# Nanobody design against a DUF4123 domain-containing protein

The target is a DUF4123 domain-containing protein from Burkholderiales, and the sequence used may be a single domain of it. The site centres on a loop running from Q13 to A20. Around it lie strand residues Q78, L90 and S92, helical residues V94, F95, E98 and N99, and loop residues T76 and D117.

Target sequence: MMNTAHWRVQELQHHSADIAWLNAEDARRAYEVAGLHDSKTHFGLNVNTVDSIERLVFGNDAATATKWLRARMPGTQQIVVVFGEDECFLCSSVFLVENWSDIFVPSRDDAMIYSHDTPLILFYCHENEIEVGQRRVFD

Starting nanobody (VHH): QVQLVESGGGLVQAGGSLRLSCAASGFTFPINNMAWYRQAPGKEREWVAAIFPLINFTKYADSVKGRFTISRDNAKNTVYLQMNSLKPEDTAVYYCYVRSDGPYWGQGTQVTVSA

Predicted structure:
């Protein structure tokens, strides 16, 4: 279990019904998965491992960004949010779409977000931008 | 349509036990995260316990750790809250919660713990 005194755990404690912080072993594995899809040339998704990448620069209108995300995260999926090696949590995709602006802080946060259930993957960038794509499926 | 129906509440003496049930329908029960909340008269609704099926994980508010256990039965589409060593401060209406295509609440079941 992640250290409950960690500042991000405390910051998000009002979402306790919807967020499960990963223990060290599972967080390390999630961090390794995230690293497979991290771009080596920009803050975003690796074009060699992720297909169909779409990008949005989030403006001051959170409702527009939320609508954009909802269209690209259909249904209810279980997703992993990776801020860092010891900062990973599980939540539903519906929760993320409804709460991204409370979770991600511009100028502070970079995060990889990937689905346990589908190839869906996203990268939130500290410049308040997001990329969405599909992890490549091998034959 | 999502439906959550709580049962098992009642009056119990301090130190006693109750098991609450939440019968669920209208969503994919085995994968959705679920929780219990409670609300005492004149207070805000507070989170009590949550269950995350994908990773077989349960978590509890500090006030109930070691006394309450959340569990589930996929065959019955039911989430349980086993409440042991009950205290008068556990007196509240208890609500079942799920986030499927949005947040949903049951109508609640009253738990009253007498001194």
């Amino acid at each position: 279990m992640m250290n409950t005194a960690h500042w991000r755990v405390q910051e998000l404690q009002h979402h306790s019904a919807d967020i499960a912080w990963l223990n060290a072993e599972d967080a390390r594995r999630a961090y390794e998965v995230a690293g497979l899809h991290d771009s080596k040339t920009h803050f975003g998704l690796n074009v060699n491992t992720v297909d169909s990448i779409e990008r949005l620069v989030f403006g001051n209108d959170a409702a527009t960004a939320t609508k954009w995300l909802r269209a690209r995260m259909p249904g209810t999926q279980q997703i992993v949010v990776v801020f860092g090696e010891d900062e990973c949590f599980l939540c539903s995709s519906v929760f993320l779409v409804e709460n991204w602006s409370d979770i991600f802080v511009p100028s502070r946060d970079d995060a990889m977000i990937y689905s346990h259930d589908t190839p869906l993957i996203l990268f939130y960038c500290h410049e308040n931008e997001i990329e969405v794509g599909q992890r490549r499926v091998f034959d | 349509q999502v439906q959550l129906v709580e049962s098992g509440g009642g009056l119990v003496q301090a130190g006693g036990s109750l098991r609450l049930s939440c019968a669920a329908s209208g969503f994919t029960f085995p994968i959705n995260n679920m929780a219990w909340y409670r609300q005492a008269p004149g207070k805000e609704r507070e989170w009590v316990a949550a269950i995350f099926p994908l990773i077989n994980f349960t978590k509890y508010a500090d006030s109930v750790k070691g006394r309450f256990t959340i569990s589930r039965d996929n065959a019955k589409n039911t989430v349980y809250l086993q409440m042991n060593s009950l205290k008068p401060e556990d007196t509240a209406v208890y609500y079942c919660y799920v986030r499927s295509d949005g947040p949903y609440w049951g109508q609640g079941t009253q738990v009253t713990v007498s001194a």

Positions are numbered sequentially along each chain, not by an antibody scheme. All structures and binding outcomes here are computed, and only experiments could confirm them. Each design is compared with the template, the best design up to that point, and replacements are always in the binder.

## 1. Position 59

Replacing K with Y at position 59 gives a design that scores far below the template. This CDR2 lysine lies against target S16 and hydrogen-bonds to the backbone of S16 and I19. The variant cannot be placed on the target reliably, so its contacts are unknown. A flexible, amine-tipped chain may suit this loop backbone better than a rigid ring.

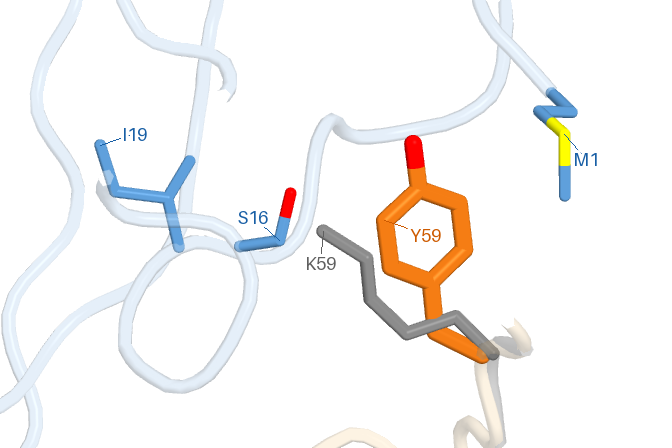
K to Y at position 59, laid onto the template's pose near target M1, S16 and I19, with the old side chain gray, the new one orange and target residues blue. The close-ups each come from a single predicted structure, whose polar contacts are dashed; the discussion ignores those that don't recur across predictions.

## 2. Position 97

With Y to D at position 97, the design scores far below the template and has no dependable binding mode. The CDR3 tyrosine rests against target A17 and D18 and hydrogen-bonds to D18. Aspartate is probably too short to do either, and it brings a negative charge toward an acidic residue.

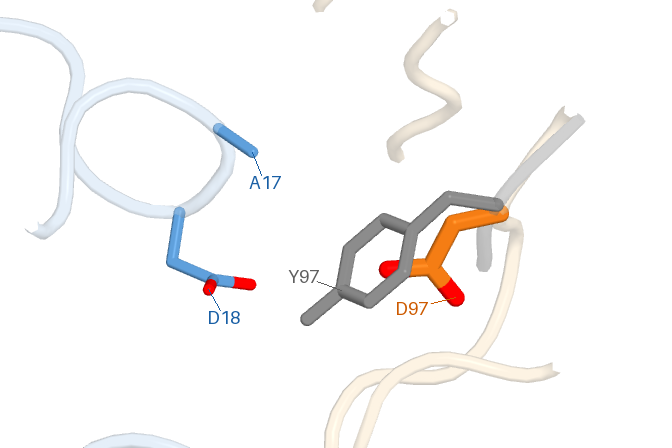
Y to D at position 97, overlaid on the template's pose beside target A17 and D18.

## 3. Positions 35, 50 and 52

This design combines A to W at position 35, A to N at position 50 and F to W at position 52, and it scores far below the template. Both alanines meet target A17, while binder F52 covers target D18, I19 and A20. No trustworthy complex emerges. Every replacement adds bulk around the same loop, so crowding is plausible, but none can be singled out.

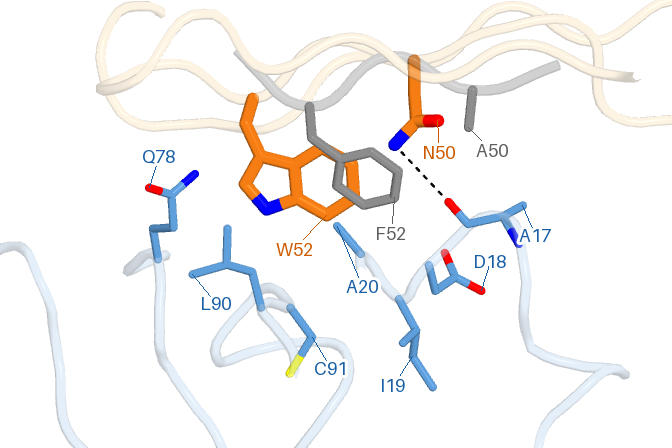
F to W at position 52 and A to N at position 50, with target A17 to A20, Q78, L90 and C91.

## 4. Position 54

L to R at position 54 scores far above the template. The CDR2 leucine contacts target Q78 and H116. Arginine keeps those contacts, reaches L90, hydrogen-bonds to the H116 backbone and forms a salt bridge with D117. Its long stem can pack much as leucine does while its charged tip reaches an acid, which likely explains the gain. This design becomes the template.

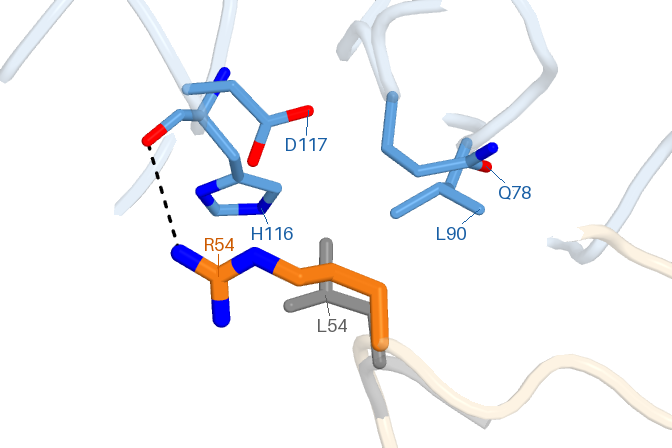
L to R at position 54, with target Q78, L90, H116 and D117.

## 5. Positions 32, 34 and 57

Together, N to Q at position 32, M to L at position 34 and F to L at position 57 score far below the template. Binder N32 only grazes target T76, M34 has no lasting contact, and F57 leans on target A20. The variant's placement is uncertain, and these modest contacts do not explain so large a drop.

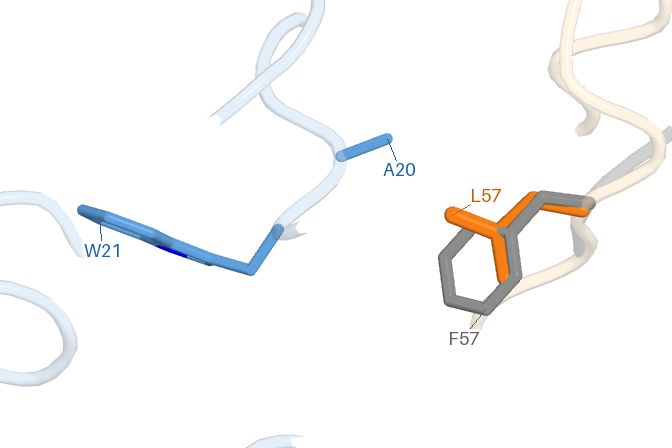
F to L at position 57, superimposed on the template's pose near target A20 and W21.

## 6. Positions 29, 34 and 103

The design with F to S at position 29, M to L at position 34 and P to G at position 103 scores above the template. Direct changes are small: binder S29 brushes target T76 where phenylalanine had no regular partner, position 34 stays out of contact, and G103 loses proline's faint touch on target E98.

More happens nearby. Binder N33 trades its hydrogen bond to target Q78 for bonds to the A17 backbone and D18, and binder N32 settles against target S92. Binder I31 loses a backbone bond to Q78, and R54 leaves target L90. The gain may come from this adjustment of CDR1, though no single replacement can take the credit. All three carry forward.

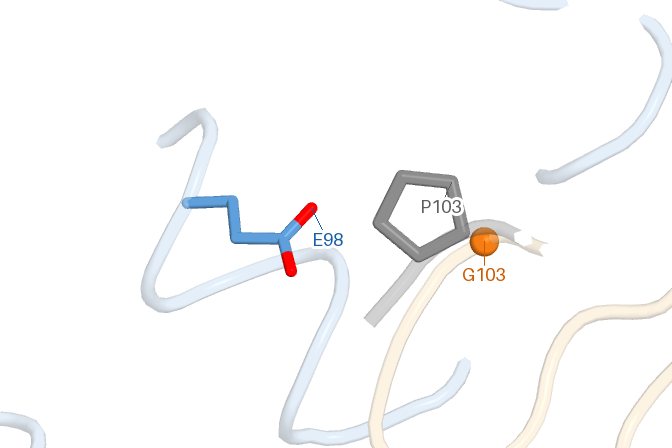
P to G at position 103, beside target E98.

## 7. Positions 32, 56 and 57

N to Q at position 32, N to D at position 56 and F to L at position 57 yield a design that scores above the template. Position 32 shifts from target S92 to T76, position 56 remains unengaged, and L57 meets target A20 more lightly than phenylalanine did. Binder Y37 gains a hydrogen bond to the target H14 backbone and F52 gains contact with A17, while binder A50 eases away from A17 and R99 from S92.

This becomes the template, so it now holds all the replacements from design 5, which scored far below its own template. Their effect evidently depends on the surrounding sequence.

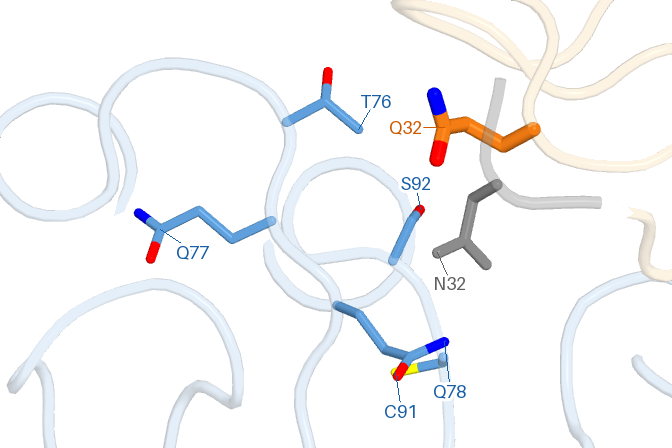
N to Q at position 32, with target T76, Q77, Q78, C91 and S92.

## 8. Positions 35, 57 and 100

Combining A to D at position 35, L to T at position 57 and S to Y at position 100 scores far below the template. The binder adopts a different pose, in which none of the new residues keeps hold of the target. Previously, binder A35 sat against target A17, L57 grazed A20, and S100 skimmed T76 and V94. Burying an acid against A17 could be costly, although the other replacements may contribute.

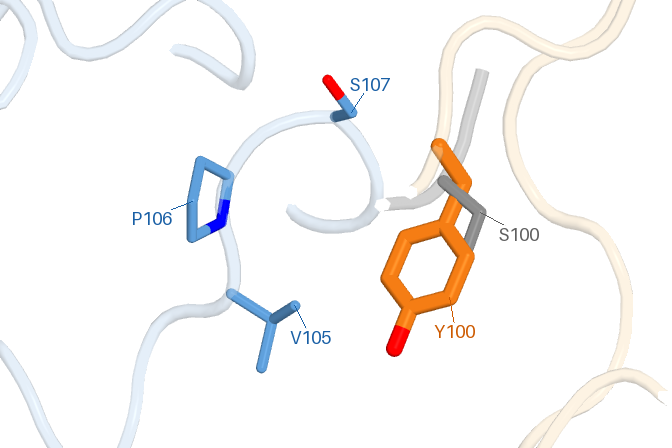
S to Y at position 100, with the old binder laid onto the new pose near target V105, P106 and S107.

## 9. Position 97

A design carrying only Y to H at position 97 scores far below the template. Histidine keeps neither tyrosine's packing with target A17 and D18 nor its hydrogen bond to D18. Binder A35 also loses A17, and Y37 loses its bond to H14. Regained contacts, from binder Q32 to S92 and A50 to A17, do not compensate. Taken with the aspartate result, this suggests that the position needs tyrosine's reach and that polarity alone is insufficient.

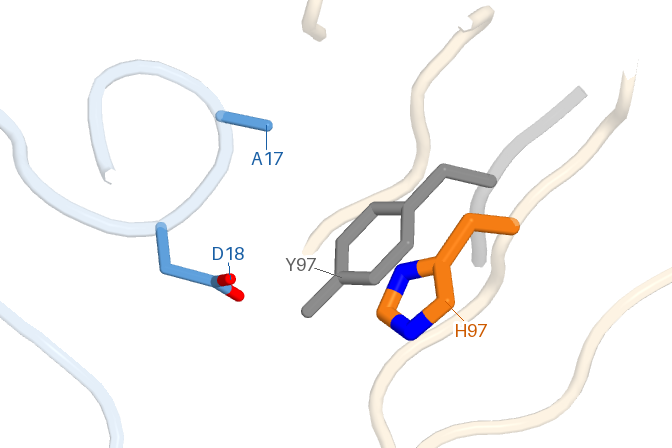
Y to H at position 97, beside target A17 and D18.

## 10. Position 59

On the current template, K to Y at position 59 scores far below the unchanged sequence. Tyrosine keeps the hydrogen bonds to the backbone of target S16 and I19 and adds packing with S16 and A20. Binder Q32 and R99 gain contact with target S92, and A50 with A17, while Y37 loses its bond to H14.

These contacts do not account for the size of the drop. Since tyrosine fares poorly on both templates, lysine's charge or flexibility may matter more than added contact area.

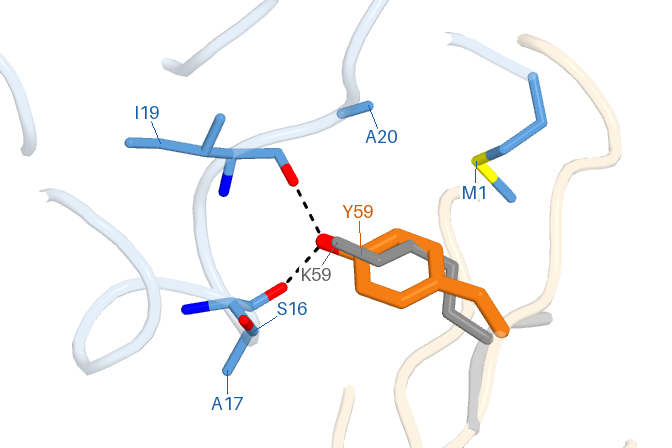
K to Y at position 59, with target M1, S16, A17, I19 and A20.

## 11. Positions 50, 101 and 103

A to K at position 50, D to N at position 101 and G to F at position 103 together score far below the template, without a credible docked structure. The original contacts are all light: binder A50 with target S16 and A17, D101 with V94 and E98, and G103 with E98. Light contact need not mean spare room, and lysine or phenylalanine may be too large here.

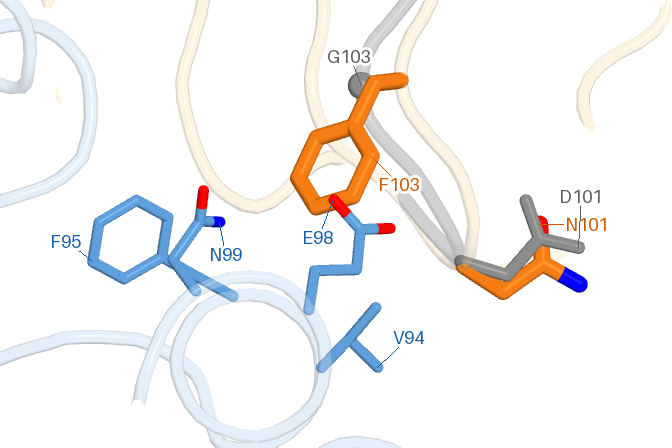
G to F at position 103 and D to N at position 101, laid onto the template's pose near target V94, F95, E98 and N99.

## 12. Positions 52, 55 and 102

With F to R at position 52, I to L at position 55 and G to R at position 102, the design scores far below the template. Binder F52 spans target A17 to A20, I55 rests on L90, and G102 just reaches V94 and E98. The variant's binding mode is unresolved. Losing a flat, nonpolar cover for the loop is one possible cause, and having target D18 and E98 nearby does not make these added positive charges pay off in this combination.

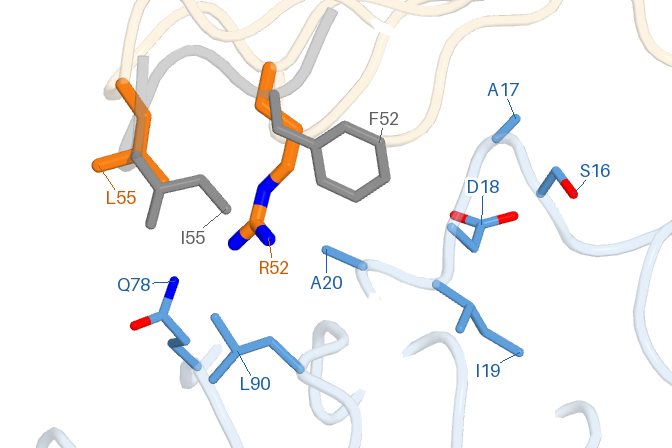
F to R at position 52 and I to L at position 55, overlaid on the template's pose with target S16 to A20, Q78 and L90.

## 13. Position 54

Changing R to Y at position 54 scores below the template. Arginine's salt bridge with target D117 disappears, and its packing against Q78 shrinks to a glancing contact. Both leucine and tyrosine trail arginine, which points to the value of a long, positive side chain over size alone.

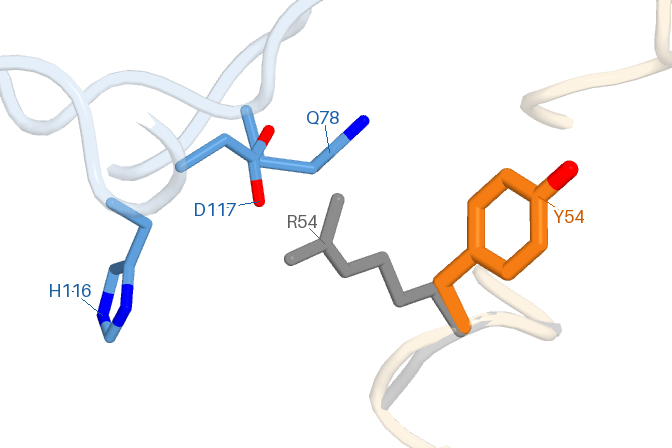
R to Y at position 54, with target Q78, H116 and D117.

## 14. Positions 33, 50 and 55

The combination of N to I at position 33, A to S at position 50 and I to M at position 55 scores far below the template and cannot be docked convincingly. Binder N33 hydrogen-bonds to target D18 and the A17 backbone, which an isoleucine side chain cannot do. That is a plausible cause, but binder A50, near target S16 and A17, and I55, against L90, change as well.

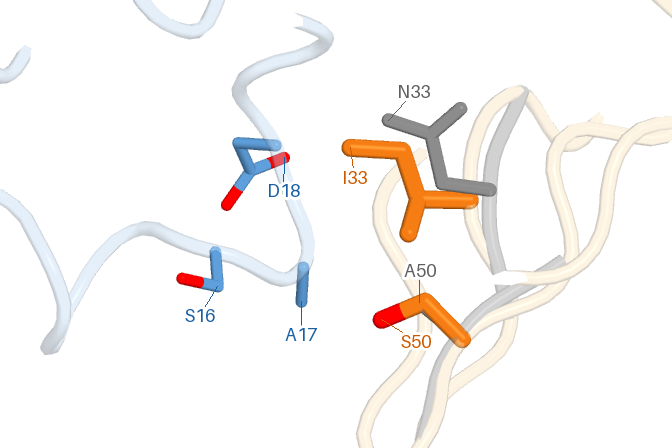
N to I at position 33 and A to S at position 50, superimposed on the template's pose beside target S16, A17 and D18.

## 15. Positions 52, 97 and 99

F to Y at position 52, Y to E at position 97 and R to E at position 99 give a design that scores far below the template. No reliable pose is found. In the template, binder F52 covers the target loop, Y97 hydrogen-bonds to D18, and R99 forms salt bridges with D18 and E98 while lying against D18 and F95. The glutamates would face acidic residues, making repulsion likely. The added hydroxyl at position 52 cannot be judged separately.

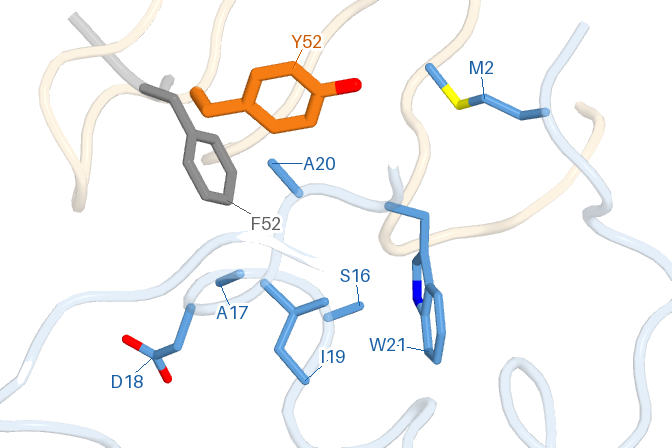
F to Y at position 52, with target M2 and S16 to W21.

## 16. Positions 52, 100 and 103

This design has F to L at position 52, S to T at position 100 and G to I at position 103, and it scores far below the template, with its position on the target left uncertain. Leucine offers less surface than phenylalanine for target A17 to A20. Binder S100, which skims target T76 and V94, and G103, which skims E98, both become branched residues that could constrain CDR3. Either effect may contribute.

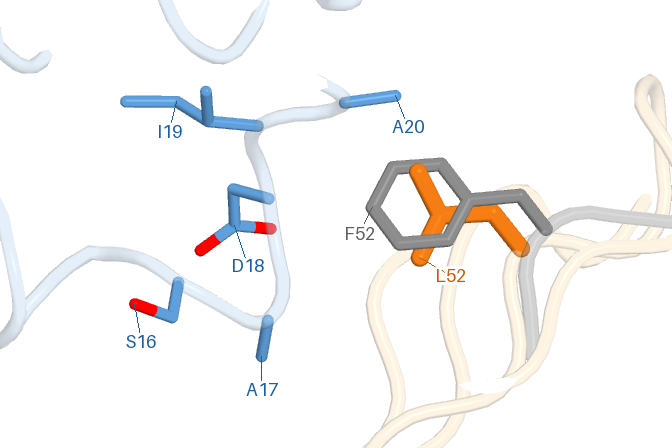
F to L at position 52, with target S16 to A20.

## What the target wants from a binder

The best design overall is design 7, which scores far above the starting nanobody and has a confidently predicted interface. It carries F to S at position 29, N to Q at 32, M to L at 34, L to R at 54, N to D at 56, F to L at 57 and P to G at 103.

Final sequence: QVQLVESGGGLVQAGGSLRLSCAASGFTSPIQNLAWYRQAPGKEREWVAAIFPRIDLTKYADSVKGRFTISRDNAKNTVYLQMNSLKPEDTAVYYCYVRSDGGYWGQGTQVTVSA

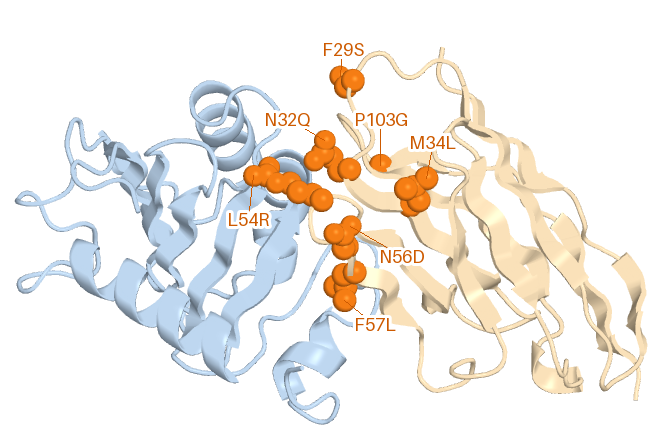
The whole final complex, with the target pale blue, the binder pale orange and side chains that differ from the start as orange spheres.

The predictions favor a binder that closely surrounds the target loop from S16 to A20. Binder F52, framework Y37 and W47, and the small A35 supply the packing. Binder N33 and Y97 hydrogen-bond to target D18, while K59 and Y37 bond to the loop's backbone. At the edges, binder I55 gives target L90 a nonpolar partner, and Q32 meets T76.

They also favor long, positive side chains that reach particular acids: binder R54 for target D117, and R99 for D18 and E98. Single replacements give the firmest support for arginine at position 54, lysine at 59 and tyrosine at 97. The case for N33, F52, I55, R99 and small residues at 35, 50 and 103 rests on contacts and grouped replacements, so it is less certain.

The predictions argue against acids facing target D18 or E98, extra bulk around A17, shorter side chains at binder position 97, and tyrosine at 54 or 59. Added contacts alone do not ensure better predicted binding, and peripheral replacements need to be judged in the sequence that will carry them.